# Side-chain edits in a minibinder against LpoB

The binder covered a mixed surface of helix, strand and loop on the penicillin-binding protein activator LpoB from a Phycisphaerae bacterium. Aromatic and aliphatic side chains lay beside an accessible strand edge there, among several arginines and lysines. The starting design was an 81-residue minibinder with three helices and a short strand. All structures and outcomes here were predicted by a model, and none was verified by measurement.

Target sequence: MDRWSLCLVAVALMLQGCEAVNLSTEDQQALKDIEFVVVLPLTDGPEWTAEGSSWVARGAVLQEMYRLGRYKIINIPRKEVEEAAAATGYDVLDCYDPHVAAAIARHLKADAVACGEITQWSTRQETDSSSAPFVTSTKTKTDHYVGLSLRVVAADDAAILYTGAGNGFSNKGYTSAARLAAQQATRELREFWRQMK

Starting binder sequence: SLEELAELEARMAEIFAGLEEDEESDELNEFLDELFGRSEEEDAPPFVAWIDKATGEPPPIVSIPGAPAAEQVEEVRERNR

Predicted structure:
Amino acid sequence: MDRWSLCLVAVALMLQGCEAVNLSTEDQQALKDIEFVVVLPLTDGPEWTAEGSSWVARGAVLQEMYRLGRYKIINIPRKEVEEAAAATGYDVLDCYDPHVAAAIARHLKADAVACGEITQWSTRQETDSSSAPFVTSTKTKTDHYVGLSLRVVAADDAAILYTGAGNGFSNKGYTSAARLAAQQATRELREFWRQMK
Amino acid sequence: SLEELAELEARMAEIFAGLEEDEESDELNEFLDELFGRSEEEDAPPFVAWIDKATGEPPPIVSIPGAPAAEQVEEVRERNR
């Protein structure tokens, strides 16, 4: 009993800001009714841009949405995502706007779209220097930090059906950190499905 | 190509056969990175993929050569009718 409670508290604290999924009965039903989901690149936050980060974050969210085992994931190449945005009159970089995301999803015949924003994309290098009597050695580790927020948006009316947020860190690279962030961001959606049995 | 998709499906089946529900592994993570990371390739084909929990068969992937993503979606809807 106490171990479950402690685990839930620890996860909630790590999520920061407690993206409480306020799932009305209508939103719960909508999440059950959507079938085909496309995942768009996550937009950069207002403070900085990292080359390629939007697509790495997309890949992480896409994998975690796929792992839910409830949705048919539409995997499309970058070129086709950009073409779909252009065909609807938008730039793919504007897809954080739920109406833009929904328009792209409708063009692709999807029921819903996952989109969101990168809130952190940074590294920290830790340098250890050691000296032996005749040798100095230096070891450098690079810690990668990814933060993201996630939305699932209905294609038909741009309703926001789900929001989540997550942070990840890893010394294996940005892809690993992004996966951990996406795992946190999808945690309450995964819990929703787990409870539905 | 169709041969590459078949190889991916076979690898998928082996990985998922060895996993319990909700289990994560480095092998699965690496495979998914490869499968979904192809979308940045210039000529990467679109596809639709999902996990079919009702069977023990490999997770399905649908890709129609040369067709845009919307046609892949419509094909999957027709198959599931």

In the starting complex, L32 and F36 of the binder's second helix rested against the target helix bearing Y66. Binder F47 and A49 paired through their backbones with target N75 and I73, while the third helix covered target F36, I74 and K109. Each trial was compared with the reference, meaning the best design up to that point, which was initially the starting design.

Trial 1. E40D left computed binding about the same. Binder E40, in the second helix, only grazed target W55, and the shorter aspartate grazed W55 and R78. The edit preserved the negative charge at a marginal contact, which probably explained the lack of effect. It was not kept.

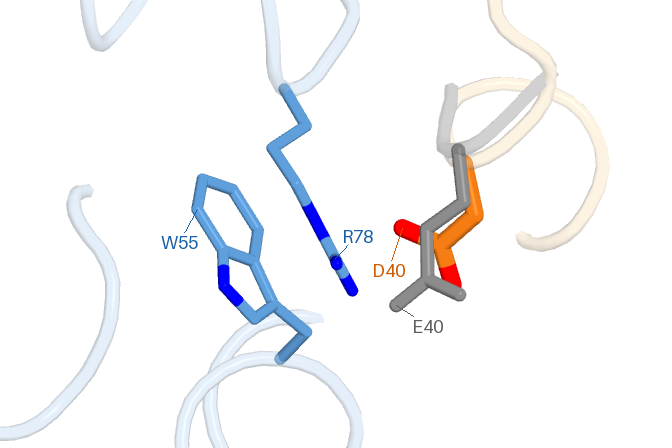
E40D beside target W55 and R78, with the old side chain in gray, the new one in orange and target residues in blue. These views use one predicted model apiece and draw its polar contacts as dashes; only those that persist from model to model count as bonds in the text.

Trial 2. F16V+W50E sent computed binding sharply down. In the binder's first helix, valine lost the light contact that F16 had made with target Y66. In the loop after the strand, W50 had lain against target K72, and glutamate kept that contact and added a salt bridge. Elsewhere, binder E24 lost its hydrogen bond to target Q183. An ion pair may have been poor compensation for removing two large aromatic side chains, but neither edit was tested alone. Both were discarded.

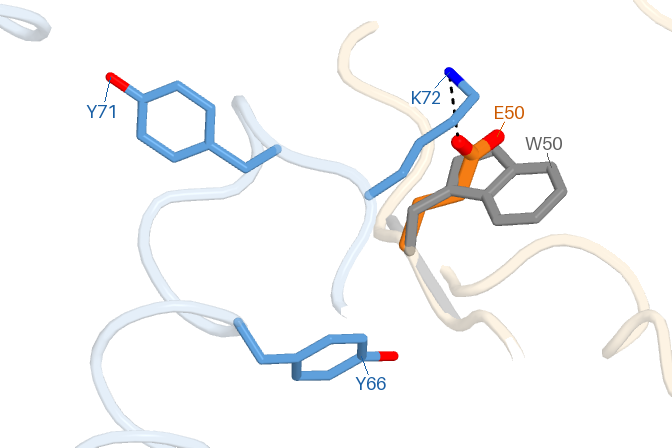
W50E with target Y66, Y71 and K72.

Trial 3. With P46G, computed binding held roughly level. The proline, just before the binder's strand, had rested on target I76 and P77, whereas glycine only brushed these residues and N75. Binder A69 and A70 also lost their packing against target I76 and L108, respectively. These contacts appeared dispensable, and the reference stayed as it was.

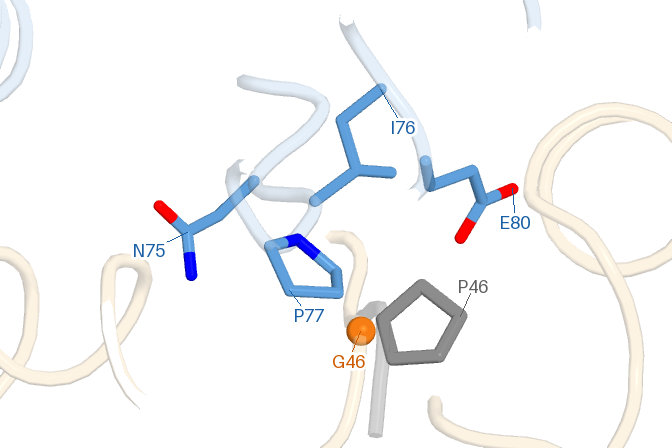
P46G near target N75, I76, P77 and E80.

Trial 4. K53F moved computed binding up. In this binder loop, lysine had placed a positive charge near target R70. Phenylalanine removed that charge and settled against target G69, where the absence of a side chain can let a ring approach the backbone. Binder E21 also gained a salt bridge with target R70, and binder E23 a backbone hydrogen bond to target R67. Relief of repulsion and the new contacts may both have contributed. The variant became the reference.

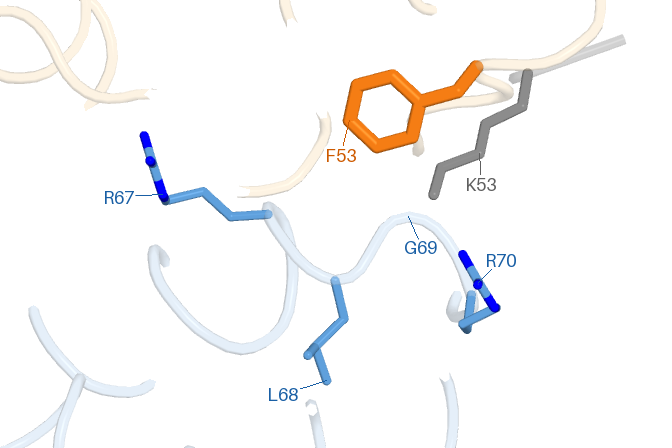
K53F alongside target R67, L68, G69 and R70.

Trial 5. Under E23M+L32Q, computed binding went down. Methionine at binder loop position 23 kept the backbone hydrogen bond to target R67 and added packing against R67 and R190. In the second helix, glutamine retained leucine's contacts with target Q63, Y66 and R67, and formed hydrogen bonds to R67 and the Q63 backbone. However, the salt bridge from binder E21 to target R70 disappeared, as did the packing of binder N29 and A49. Burying a polar amide may have cost more than its hydrogen bonds returned, although the two edits could not be separated. Neither was kept.

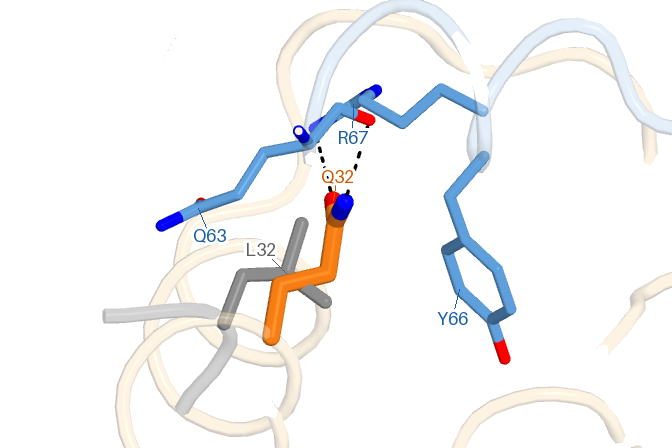
L32Q against target Q63, Y66 and R67.

Trial 6. S39G made no appreciable difference to computed binding. The serine, in the binder's second helix, had hydrogen-bonded to target R58 and paired with the backbone of R78. Glycine made only glancing contact with target W55 and G59, but binder E41 and E42 formed backbone hydrogen bonds with target R78 and K79, respectively. This rearrangement may have offset the loss. The reference retained serine.

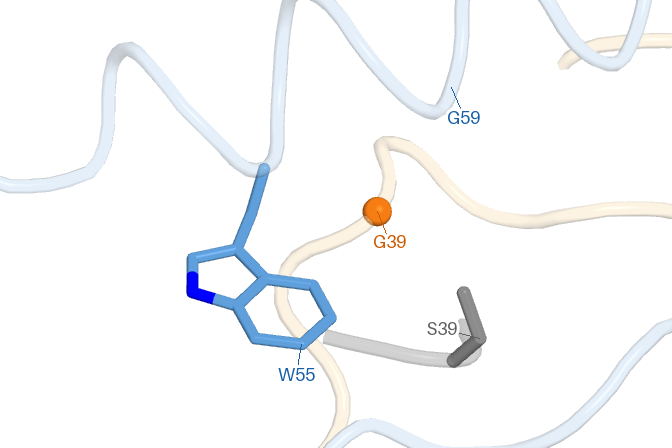
S39G near target W55 and G59, with the old binder superimposed on the new pose.

Trial 7. M12L+Q72V brought computed binding up. Leucine in the binder's first helix touched target Y66 only lightly, as methionine had in the reference. Neither residue at position 72, in the third helix, made a stable target contact. Binder V48 gained packing against target I74, while binder E23 lost its backbone hydrogen bond to target R67. These changes did not clearly explain the gain or assign it to either edit. Both joined K53F in the reference.

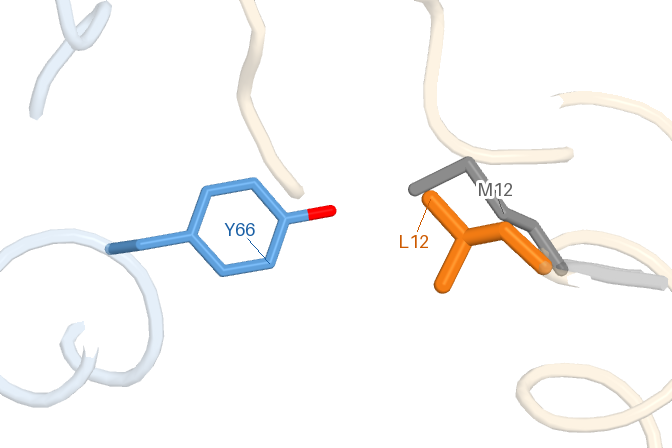
M12L next to target Y66.

Trial 8. After D26E+I51P, computed binding went down. Binder position 26, in the second helix, had no lasting target contact with either acidic residue. In the loop after the strand, I51 had leaned on target Y66, and proline contacted both Y66 and G69, so lost contacts did not account for the result. Proline restricts the backbone and lacks an amide hydrogen, which may have been unfavorable here, but a contribution from D26E could not be excluded. The pair was dropped.

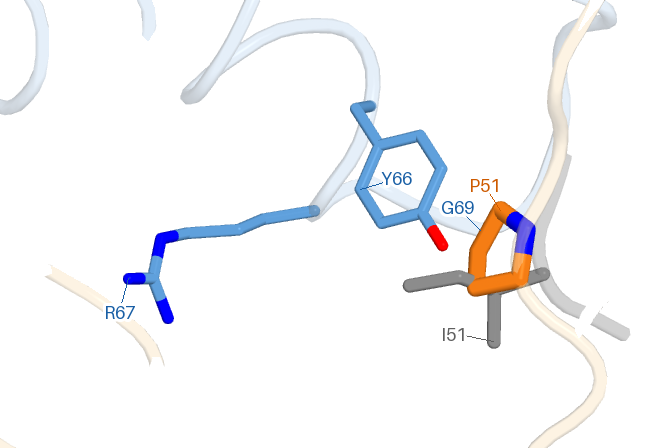
I51P with target Y66, R67 and G69.

Trial 9. F31V took computed binding up. Neither phenylalanine nor valine at this position in the binder's second helix made a persistent contact with the target, so the contacts offered no explanation. An indirect effect on how the helix presented the neighboring binder L32 was possible but remained conjecture. F31V was carried forward with the three edits already in the reference.

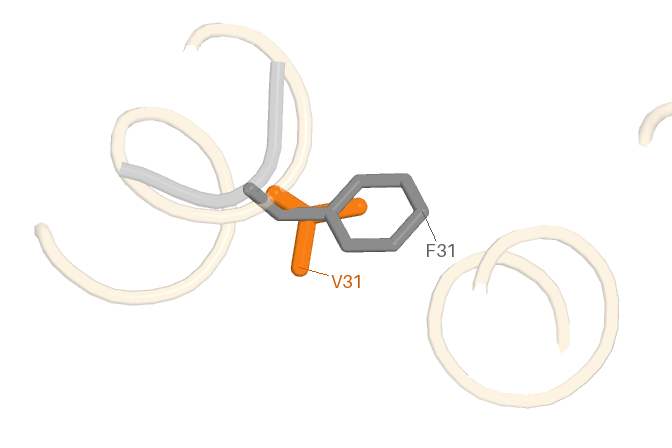
F31V, with no target residue near enough to be drawn.

Trial 10. V73D pushed computed binding down. Valine in the binder's third helix had nestled against target F36, I74 and K109, whereas aspartate kept only the contact with K109. Binder A69 lost its contacts with target I76 and E80, and binder V76 no longer packed against target K72. A new salt bridge between binder E40 and target R78 did not make up the difference. The carboxylate was probably ill suited to this hydrophobic patch and loosened the helix's fit. Valine was retained.

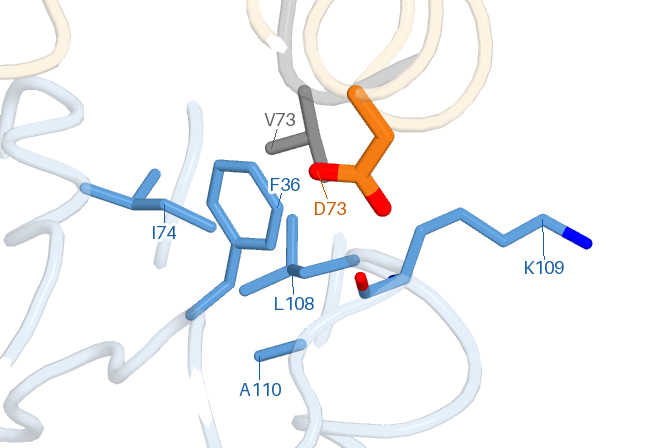
V73D among target F36, I74, L108, K109 and A110.

Trial 11. With F47K, computed binding went down steeply. Lysine preserved the backbone hydrogen bond from the binder's strand to target N75 but lost the ring's packing against that residue. Binder L28 also lost its packing against target R67, while binder L35 gained a backbone hydrogen bond to target N75. Strand pairing alone thus seemed insufficient. The ring may have helped to hold the strand in place, and a positive charge may have been unwelcome near this basic surface. The edit was rejected.

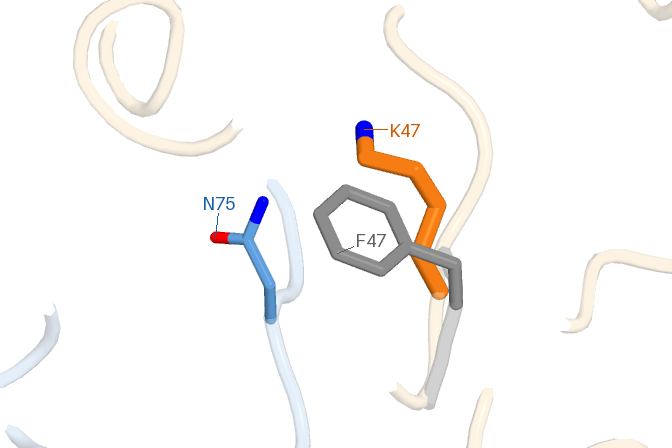
F47K beside target N75.

Trial 12. F16Y left computed binding essentially unchanged. Phenylalanine in the binder's first helix had skimmed target Y66, and tyrosine skimmed both Y66 and R67. Binder E21 gained a salt bridge with target K197 without evident benefit. The position accepted another aromatic ring, although this did not establish that F16V had caused the loss in trial 2. The reference kept phenylalanine.

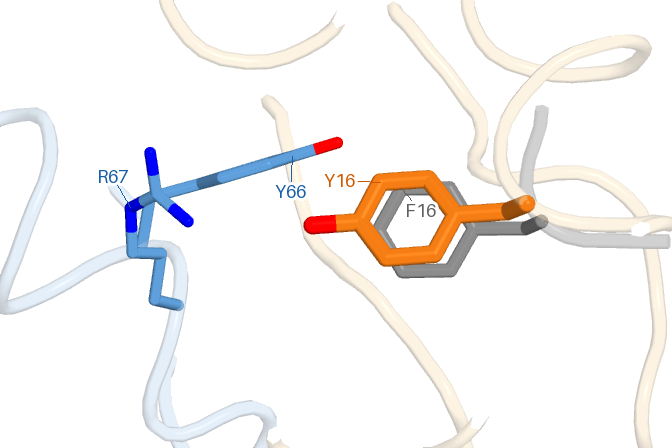
F16Y near target Y66 and R67.

Trial 13. Following N29T, computed binding stayed about where it was. Threonine in the binder's second helix reproduced asparagine's hydrogen bond to target R67 and its packing against R179, although binder I51 lost its packing against target R67. Either small polar side chain seemed able to fill this role. The edit was not adopted.

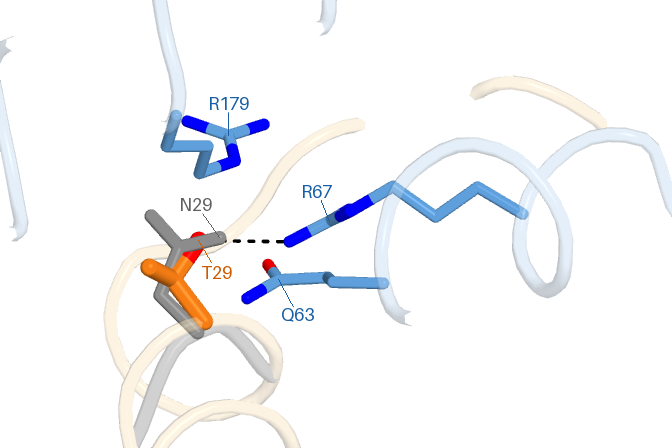
N29T with target Q63, R67 and R179.

Trial 14. A69G had no clear effect on computed binding. Alanine in the binder's third helix had touched target I76 and made a backbone hydrogen bond to target E80. Glycine gave up the packing but kept the bond, suggesting that the methyl group contributed little. Alanine remained in the reference.

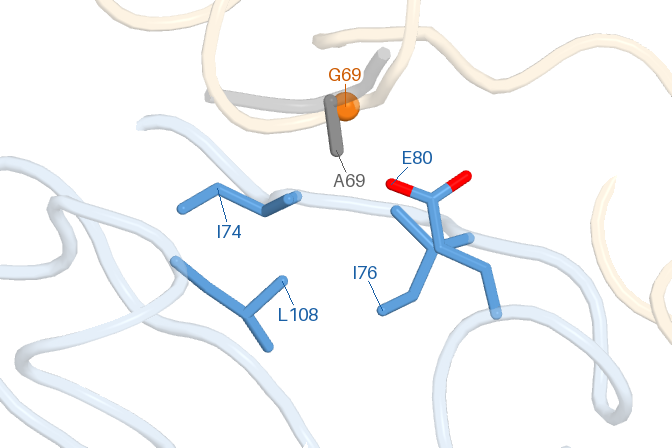
A69G alongside target I74, I76, E80 and L108.

Trial 15. With A70L, computed binding was roughly steady. Alanine in the binder's third helix had sat against target L108, and the larger leucine lay against K109 instead. One packing contact apparently replaced another of similar value, and the edit was not carried forward.

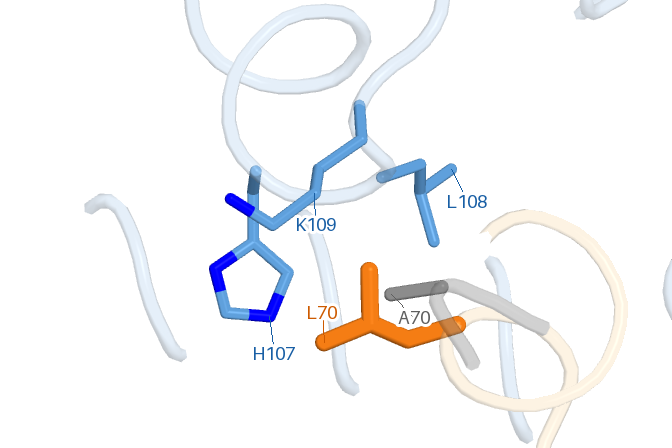
A70L next to target H107, L108 and K109.

The best design overall was the variant from trial 9, which carried M12L+F31V+K53F+Q72V. Its computed binding was far above that of the starting design, and its interface was predicted with confidence.

Final binder sequence: SLEELAELEARLAEIFAGLEEDEESDELNEVLDELFGRSEEEDAPPFVAWIDFATGEPPPIVSIPGAPAAEVVEEVRERNR

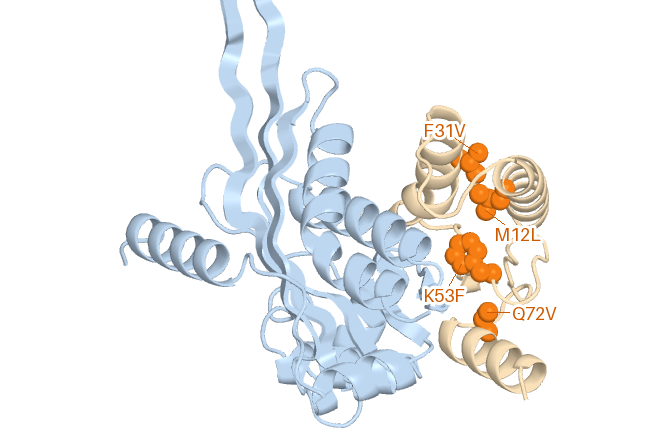
The whole final complex, with the target in pale blue, the binder in pale orange and side chains that differ from the start as orange spheres.

Taken together, the predictions favored a binder that paired a short strand with target I73 and N75 and flanked it with nonpolar packing. The clearest evidence came from single edits, which favored aromatic F47 against target N75, hydrophobic V73 against target F36 and I74, and phenylalanine over lysine at binder position 53, near target G69 and R70. Paired edits gave weaker support for keeping binder L32 and I51 aliphatic around target Y66, and binder F16 and W50 aromatic. A small hydrogen-bonding side chain suited binder position 29 beside target R67, while positions 39, 40, 46, 69 and 70 tolerated the individual edits tried. Binder V31, and L12 together with V72, were preferred for reasons the contacts left unclear.

The predictions disfavored lysine at binder positions 47 and 53 and aspartate at 73. Less certainly, they also disfavored valine at 16, glutamine at 32, glutamate at 50 and proline at 51. Although the target surface was rich in basic residues, added salt bridges and hydrogen bonds did not raise computed binding in variants that traded a nonpolar interface side chain for a polar one.